A glutamate on a helix of the ribonuclease P protein component from Bacteroidota stands out in the site we study here: in the starting model, it takes both a salt bridge and hydrogen bonds from the binder, a 118-residue nanobody. All the structures and binding outcomes below come from computation, and none has been measured.

The target sequence: MAGTYTLSKNERLKSLKAIRHLFENGQKCKASPMLVYYHVEPINSSDPEAFPLKMGVSVGARNFKKAVDRNLMKRRMREAFRVQKIPLLACLNKQGLRMDVFFVYSHAMLSDYASVAQAMENALGKLITLIEKKQYND

The starting nanobody: EVQLVESGGGLVQPGGSLRLSCTASGMNGDVVFMGWYRQAPGNQRELAATIFGSGSTFYADSVKGRFTISRDKNTVYLQMNSLKPEDTAVYYCHLRIRLTEDTFRSYWGQGTQVTVSS

Structure prediction before any mutation:
């Protein structure tokens, strides 16, 4: 069981309002073939809905006609995040921070799991680097 | 080509100490973090301790106060004191490096067995 490799409902960004807010007010970085939208803030431990890291994924219908292909890519992205998230969680926890993050797949072709996993590694590495540099305006 | 060489595992009695080391060779980028995961039989691999490129450290609650992680250039050490039977696991060195502004890679050691038993 252990929560280290799970991806629960509390770790998912599902509200359209929250997702729209992230795209409008968050920060962006590129980790080809993904675009990464994120927002970092101090965690409010008094909030029962607070969760250190929430994520969402998107695959554009423009690039993938079949729903089955879009769902396959989303599943690969979620799986890659699930197994790689722990160092980012550790970094956030150490600094008393939380993050909302949304991964948008921007290529027109299916990527196998190995390629998606590498892209996720790049994305999460960039996020860790940003947090560790302490470039957030305190 | 990056390779990780681990050492220092073994059999120890409860309350004893062990020191693990992991040396990275063939480094072609900057360290993002180096650390130790552990996996007991029947369990998922869990993060025990990590040290980031900045020098900041993280410890799992189960090892805090007993384990100390440190780094000297390309070698990471895990000093494990006051060992308990619950610490019995295979310990894996984990390295993430930054190759370019946009490219990162992870490497895993082969694992070293730590057994705490009377």
């Amino acid at each position: 069981m252990a929560g280290t490799y799970t991806l629960s409902k509390n770790e998912r960004l599902k509200s359209l309002k929250a997702i729209r807010h992230l795209f409008e007010n968050g920060q962006k970085c590129k980790a080809s073939p993904m675009l990464v939208y994120y927002h970092v803030e101090p965690i409010n431990s008094s909030d029962p809905e607070a969760f250190p890291l929430k994520m969402g994924v998107s695959v554009g219908a423009r690039n993938f006609k079949k729903a089955v292909d879009r769902n396959l890519m989303k599943r690969r992205m979620r799986e890659a995040f699930r197994v790689q998230k722990i160092p980012l969680l550790a970094c956030l926890n150490k600094q008393g921070l939380r993050m909302d993050v949304f991964f948008v797949y921007s290529h027109a072709m299916l990527s196998d799991y190995a390629s998606v996993a590498q892209a996720m590694e790049n994305a999460l590495g960039k996020l860790i680097t940003l947090i560790e540099k302490k470039q957030y305006n305190d | 080509e990056v390779q990780l060489v681990e050492s220092g595992g073994g059999l120890v009695q409860p309350g004893g100490s062990l020191r693990l080391s992991c040396t990275a060779s063939g480094m072609n980028g900057d360290v993002v973090f180096m650390g130790w995961y552990r996996q007991a039989p029947g369990n998922q691999r869990e993060l025990a301790a990590t040290i980031f490129g900045s020098g900041s450290t993280f410890y799992a609650d189960s090892v805090k106060g007993r384990f100390t992680i440190s780094r000297d250039k390309n070698t990471v050490y895990l000093q494990m004191n006051s060992l308990k039977p619950e610490d019995t696991a295979v310990y894996y060195c984990h390295l993430r490096i930054r190759l370019t502004e946009d490219t990162f890679r992870s490497y895993w050691g082969q694992g070293t067995q730590v057994t705490v038993s009377s």

Residues are numbered sequentially along each chain, without an antibody numbering scheme. The glutamate is target Glu121, met by Arg96 and Ser106 of the binder's third variable loop, CDR3. Further along the helix, target Ile128 and Glu132 face CDR1 and CDR2, while a second helical stretch, from target Ile86 to Lys94, lies against those loops and the framework. Each mutant is made from, and compared with, the best design so far, which we call the working design.

## Mutant 1: S106Y

S106Y, applied to the starting nanobody, yields a far looser predicted binder. Binder Ser106, in CDR3, hydrogen-bonds to target Glu121 through both backbone and side chain. With tyrosine there, the nanobody cannot be placed reliably on the target. Tyrosine also has a hydroxyl, but carries it at the end of a bulky ring, which probably cannot fit where serine approaches so closely. We keep the starting design.

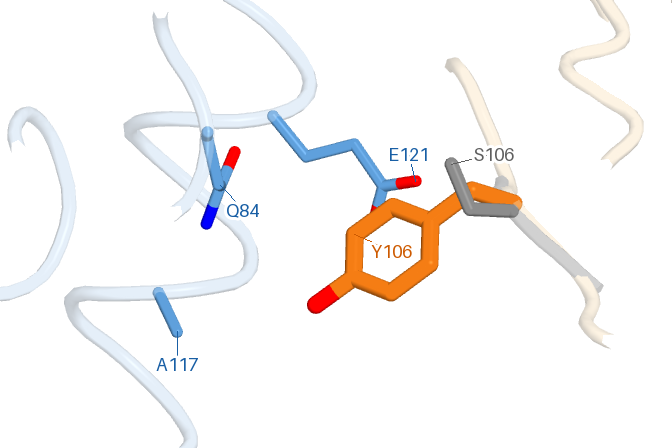
S106Y laid onto the earlier pose near target Gln84, Ala117 and Glu121, with the old side chain in gray, the new one in orange and target residues in blue. In every panel, a dashed line is a polar contact in that particular model; a bond that most other predictions lack is treated as absent in the text.

## Mutant 2: R105I

All told, the R105I mutant is predicted to bind more weakly. Binder Arg105, in CDR3, hydrogen-bonds to target Gln118, whereas isoleucine only grazes target Glu121. New contacts appear elsewhere, with binder Tyr37 against target Ile86 and a backbone hydrogen bond between binder Asp102 and target Asn122, but they do not compensate. A branched, nonpolar side chain may be a poor match for these polar surroundings. The mutation is dropped.

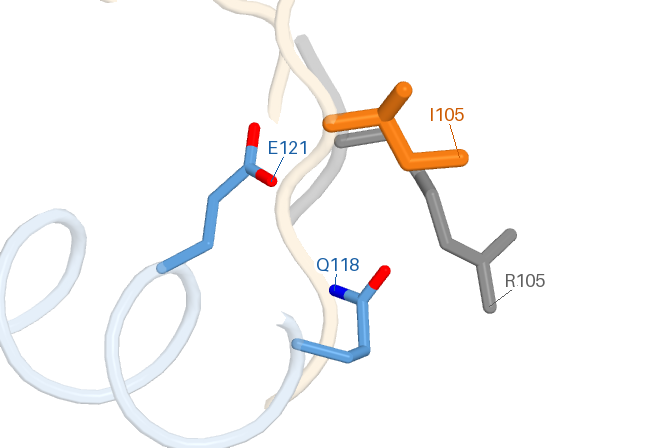
R105I beside target Gln118 and Glu121.

## Mutant 3: V32D and F52I

Swapped into the working design, V32D and F52I severely impair modelled binding. Binder Val32 in CDR1 and Phe52 in CDR2 both rest on target Ile128, and the ring also reaches target Cys91 and Glu132. The mutant has no dependable pose. Aspartate brings a charge to a nonpolar contact, and isoleucine offers less reach than phenylalanine. Either could be responsible, and neither is kept.

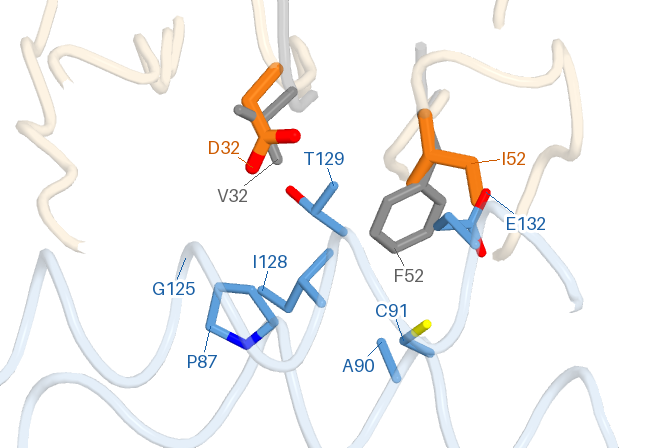
V32D and F52I laid onto the earlier pose, with target residues including Cys91, Ile128 and Glu132.

## Mutant 4: V32Y and D102Y

Applied together, V32Y and D102Y yield what is expected to be a much looser binder. In the working design, binder Val32 touches target Ile128, and Asp102 in CDR3 forms a salt bridge with target Lys126. The mutant's placement is too uncertain to show new contacts. One tyrosine may crowd the space that valine fills, and the other removes a charge pair, but we cannot separate their effects. Both are discarded.

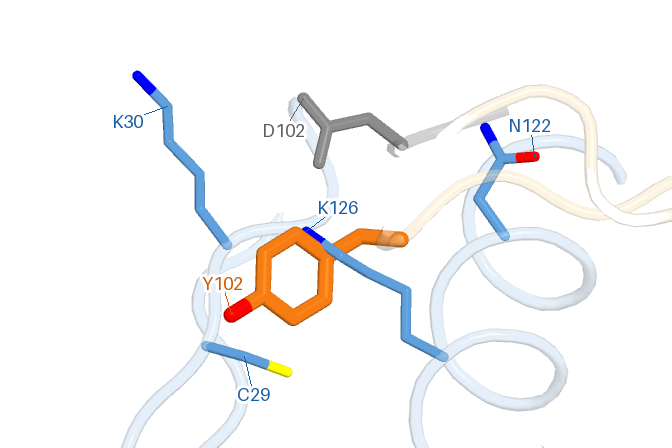
D102Y laid onto the earlier pose near target Cys29, Lys30, Asn122 and Lys126.

## Mutant 5: T57N and R105K

All told, the mutant carrying T57N and R105K binds more strongly in the prediction. Binder Thr57, in CDR2, scarcely reaches target Lys94, while Asn57 makes a backbone hydrogen bond with it. In CDR3, Lys105 gives up the arginine's hydrogen bond to target Gln118 and only brushes target Glu121.

Compare R105I, which loses the same bond. Lysine stays flexible and positively charged near a glutamate, so it may be easier to accommodate than isoleucine, or the change at position 57 may outweigh a cost at 105. Neither mutation is tested alone, so credit goes to the pair, and both enter the working design.

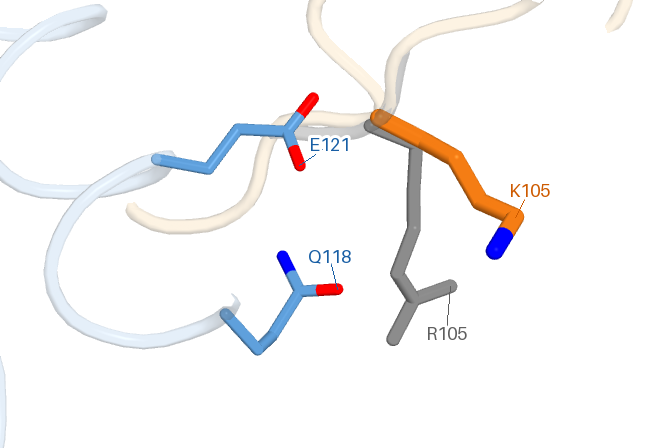
R105K beside target Gln118 and Glu121.

## Mutant 6: S56G

Introduced into the new working design, S56G sharply impairs predicted binding. Binder Ser56, in CDR2, hydrogen-bonds to target Glu132, and glycine makes no lasting contact with the target. Removing the hydroxyl plausibly contributes to the loss. Glycine also frees the backbone, so the loop may hold its shape less well. Ser56 stays.

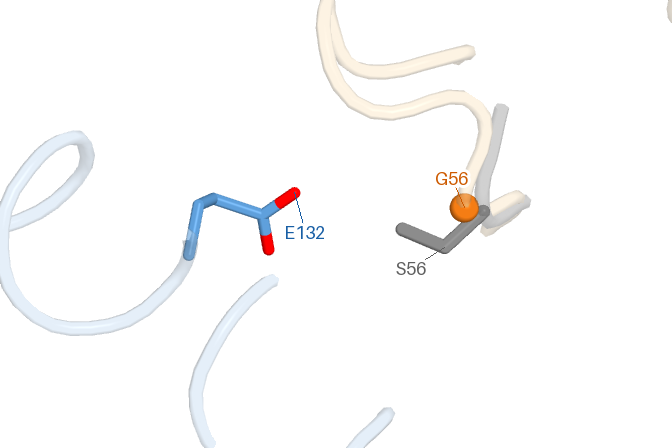
S56G opposite target Glu132.

## Mutant 7: G29K and S56G

G29K and S56G, applied to this binder, yield a far looser computed complex. Binder position 29, in CDR1, has no stable contact with the target as either glycine or lysine. Binder Gly56 again lacks the hydrogen bond to target Glu132, and now just skims target Lys94. Since S56G alone is very costly, it is sufficient to account for this result, and the added lysine evidently does not rescue it. Neither is carried forward.

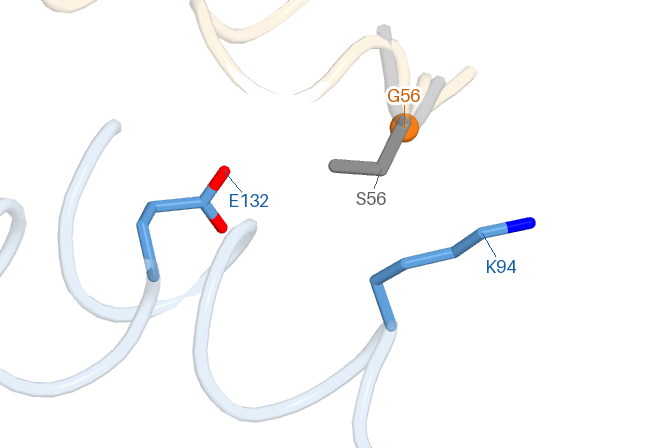
S56G near target Lys94 and Glu132.

## Mutant 8: F52N and S54K

Overall, the mutant with F52N and S54K is predicted to bind far more weakly. In the working design, binder Phe52 lies against target Ala90, Cys91, Ile128 and Glu132, while its CDR2 neighbour Ser54 touches and hydrogen-bonds to that glutamate. No trustworthy pose emerges for the mutant.

A lysine facing a glutamate looks attractive on paper, but it may be too long for a spot that serine fits. Meanwhile, asparagine replaces a broad nonpolar ring with a small amide. Both mutants lacking Phe52 fare badly, which suggests that the ring matters, although each carries a second mutation. The working design is unchanged.

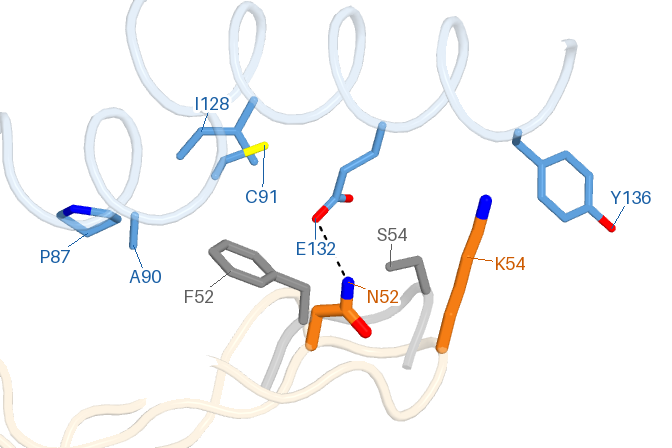
F52N and S54K among target residues including Ala90, Cys91, Ile128 and Glu132.

## Mutant 9: S56T and F58M

Swapped into the working design, S56T and F58M greatly impair modelled binding. Before the change, binder Ser56 bonds to target Glu132, and Phe58, also in CDR2, leans on target Ala90 and Asn93. Afterwards, the nanobody has no well-defined position. These substitutions look conservative, yet threonine adds a branch next to the backbone and methionine trades a flat ring for a flexible chain. Either change of shape could disturb the loop's fit, and we keep neither.

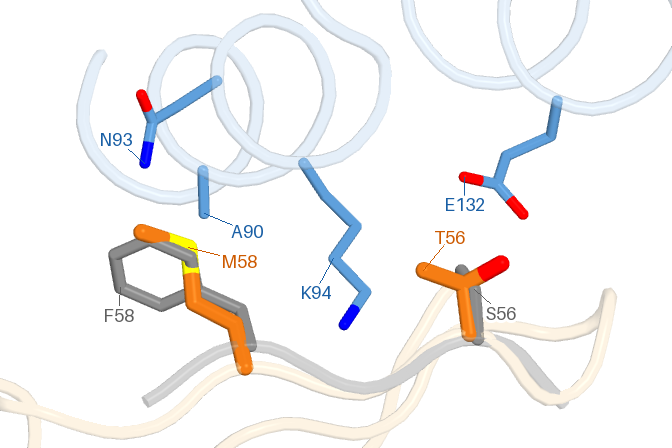
S56T and F58M with target Ala90, Asn93, Lys94 and Glu132.

## Mutant 10: R98Y and S106L

R98Y and S106L together yield a much looser predicted binder. Binder Arg98, in CDR3, sits near target Lys133, so replacing it could relieve repulsion between like charges. Leucine at binder position 106, however, removes the hydroxyl that bonds to target Glu121, and the mutant cannot be positioned with confidence. The resemblance to S106Y points to the loss of serine as the likely cause, leaving the effect of R98Y unknown. Both are set aside.

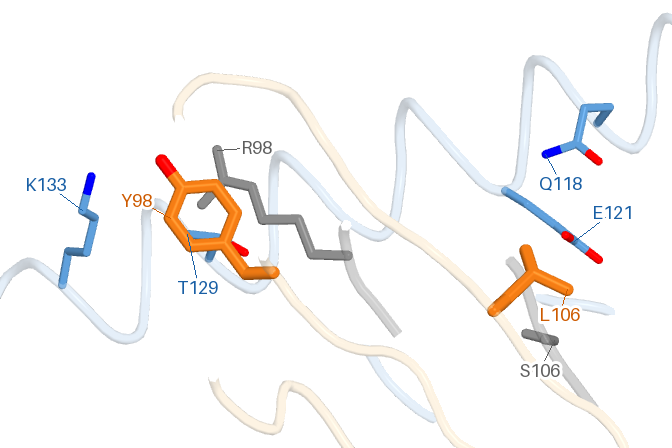
R98Y and S106L with target Gln118, Glu121, Thr129 and Lys133.

## Mutant 11: R96F

All told, the R96F mutant is expected to bind more strongly. Binder Arg96, in CDR3, lies against target Glu121 and forms a salt bridge with it. Phenylalanine keeps the packing and extends it to target Gly125, although binder Val32 and Phe33 lose their contact with target Ile128.

How can giving up a salt bridge help? Glycine has no side chain, so it leaves a shallow hollow on a helix that a nonpolar group can cover. Filling that hollow may be worth more than a charge pair, whose partners must shed water to meet. Phe96 joins the working design.

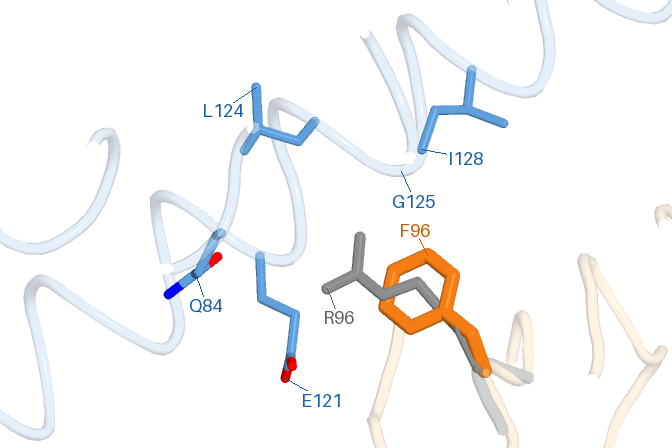
R96F facing target residues including Glu121, Leu124, Gly125 and Ile128.

## Mutant 12: D102H and T103G

Placed in the working design, D102H and T103G impair predicted binding. The salt bridge from binder Asp102 to target Lys126 becomes a hydrogen bond from histidine. Next door in CDR3, position 103 has only marginal contact with target Asn122 before and after. A mostly neutral histidine is probably a poorer partner for lysine than aspartate is, though the glycine may also loosen the loop. The pair is dropped.

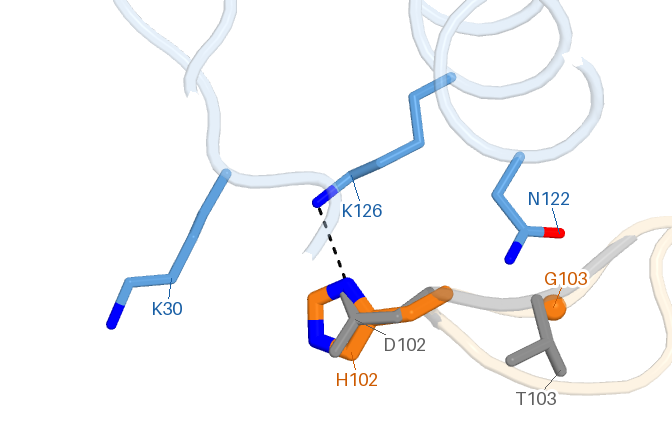
D102H and T103G near target Lys30, Asn122 and Lys126.

## Mutant 13: F96M

F96M, applied to this binder, yields tighter computed binding. Binder Met96 covers target Glu121 and Gly125, as phenylalanine does. The differences appear elsewhere: binder Val32 and Phe33 regain target Ile128, and framework Tyr37 settles against target Ile86. We can infer that a slimmer, flexible side chain fills the same hollow while letting its neighbours close in. That fits the order at this position, with methionine ahead of phenylalanine and phenylalanine ahead of arginine. Met96 is carried forward.

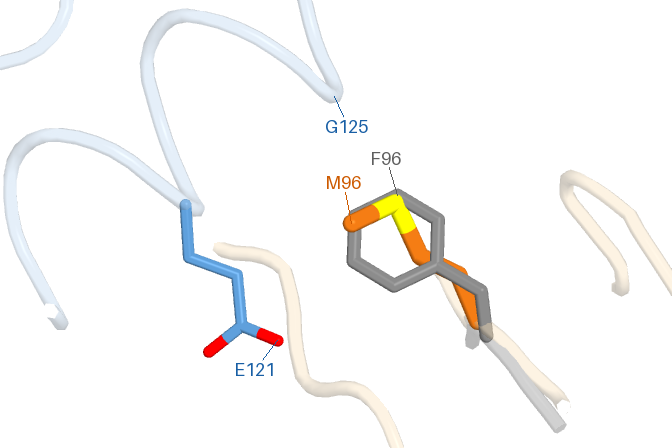
F96M against target Glu121 and Gly125.

## Mutant 14: D30P

On balance, the D30P mutant is predicted to bind about as well as the working design. Binder position 30, in CDR1, makes no persistent target contact with either side chain. Binder Thr103 picks up packing against target Asn122, without a clear benefit. Lying off the interface probably lets this position tolerate proline's rigid backbone. With nothing gained, Asp30 stays.

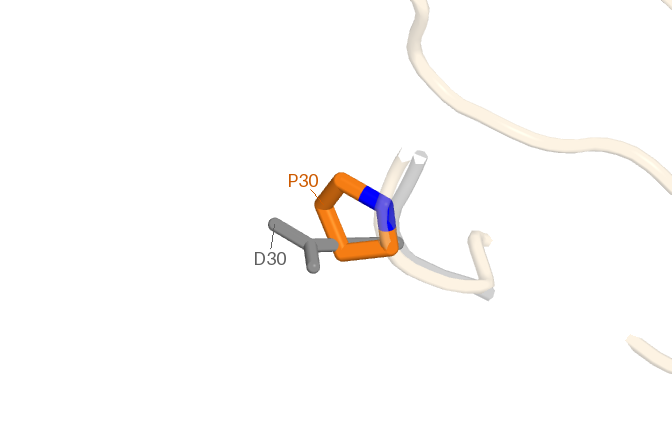
D30P, with no target residue near enough to be drawn.

## Mutant 15: F58P

Swapped into the working design, F58P leaves predicted binding essentially unaltered. Binder Phe58 touches target Ala90 and Asn93, whereas proline touches target Ala90 and Lys94. Elsewhere, binder Phe52 leaves target Ala90, binder Met96 leaves target Glu121, and binder Ser56 loses its hydrogen bond to target Glu132.

The contacts do not explain why these losses cost so little. They do caution us that the penalty for S56G may involve more than its missing hydrogen bond. Phe58 is retained.

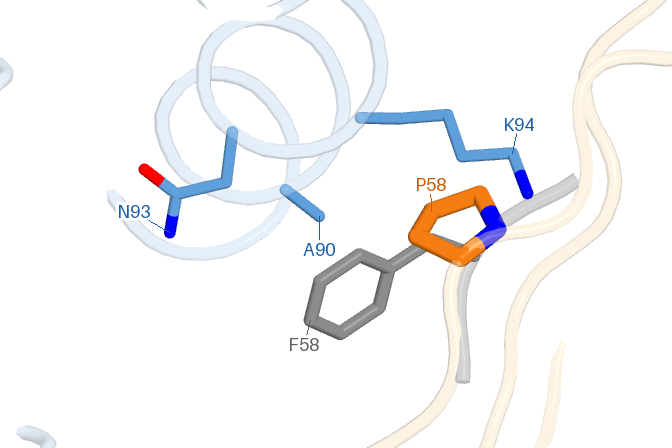
F58P beside target Ala90, Asn93 and Lys94.

## The final design

The best design overall is mutant 13, which differs from the start by T57N, R96M and R105K. It is predicted to bind far more strongly than the starting nanobody, and its interface is modelled with confidence.

Its sequence: EVQLVESGGGLVQPGGSLRLSCTASGMNGDVVFMGWYRQAPGNQRELAATIFGSGSNFYADSVKGRFTISRDKNTVYLQMNSLKPEDTAVYYCHLMIRLTEDTFKSYWGQGTQVTVSS

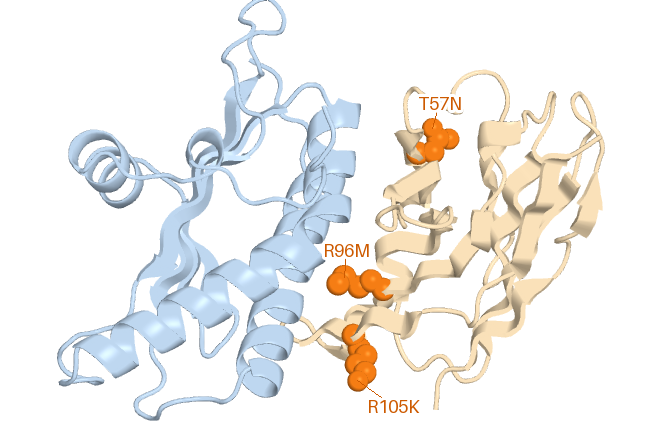
The whole final complex, with the target in pale blue, the binder in pale orange and the side chains that differ from the start as orange spheres.

## What this target wants from a binder

Along the target helix from Gln118 to Glu132, the predictions favor a nonpolar centre flanked by well-fitted polar contacts. Binder position 96 does best with a flexible hydrophobic side chain, methionine among those tried, over target Glu121 and Gly125. Binder Val32, Phe33 and Phe52 gather around target Ile128. Binder Phe104, never mutated here, covers target Asn122, Gly125 and Lys126. On the other helical stretch, binder Tyr37 and Leu47 meet target Ile86, and either phenylalanine or proline at binder position 58 can sit on target Ala90.

For the polar contacts, the predictions favor a small serine at binder position 106 for target Glu121, and another at 56, facing target Glu132. Binder Ser54 near that same glutamate and an acidic Asp102 opposite target Lys126 also appear worth keeping, though the evidence comes from double mutants. Binder Asn57 and Lys105 are favored as a pair, even though neither holds a steady contact in the final model.

The predictions argue against bulk at binder position 106, glycine at 56 and isoleucine at 105. Less directly, they discourage a charged or large residue at 32 and removal of the ring at 52. Changes at binder positions 29 and 30, away from the target, show no predicted benefit.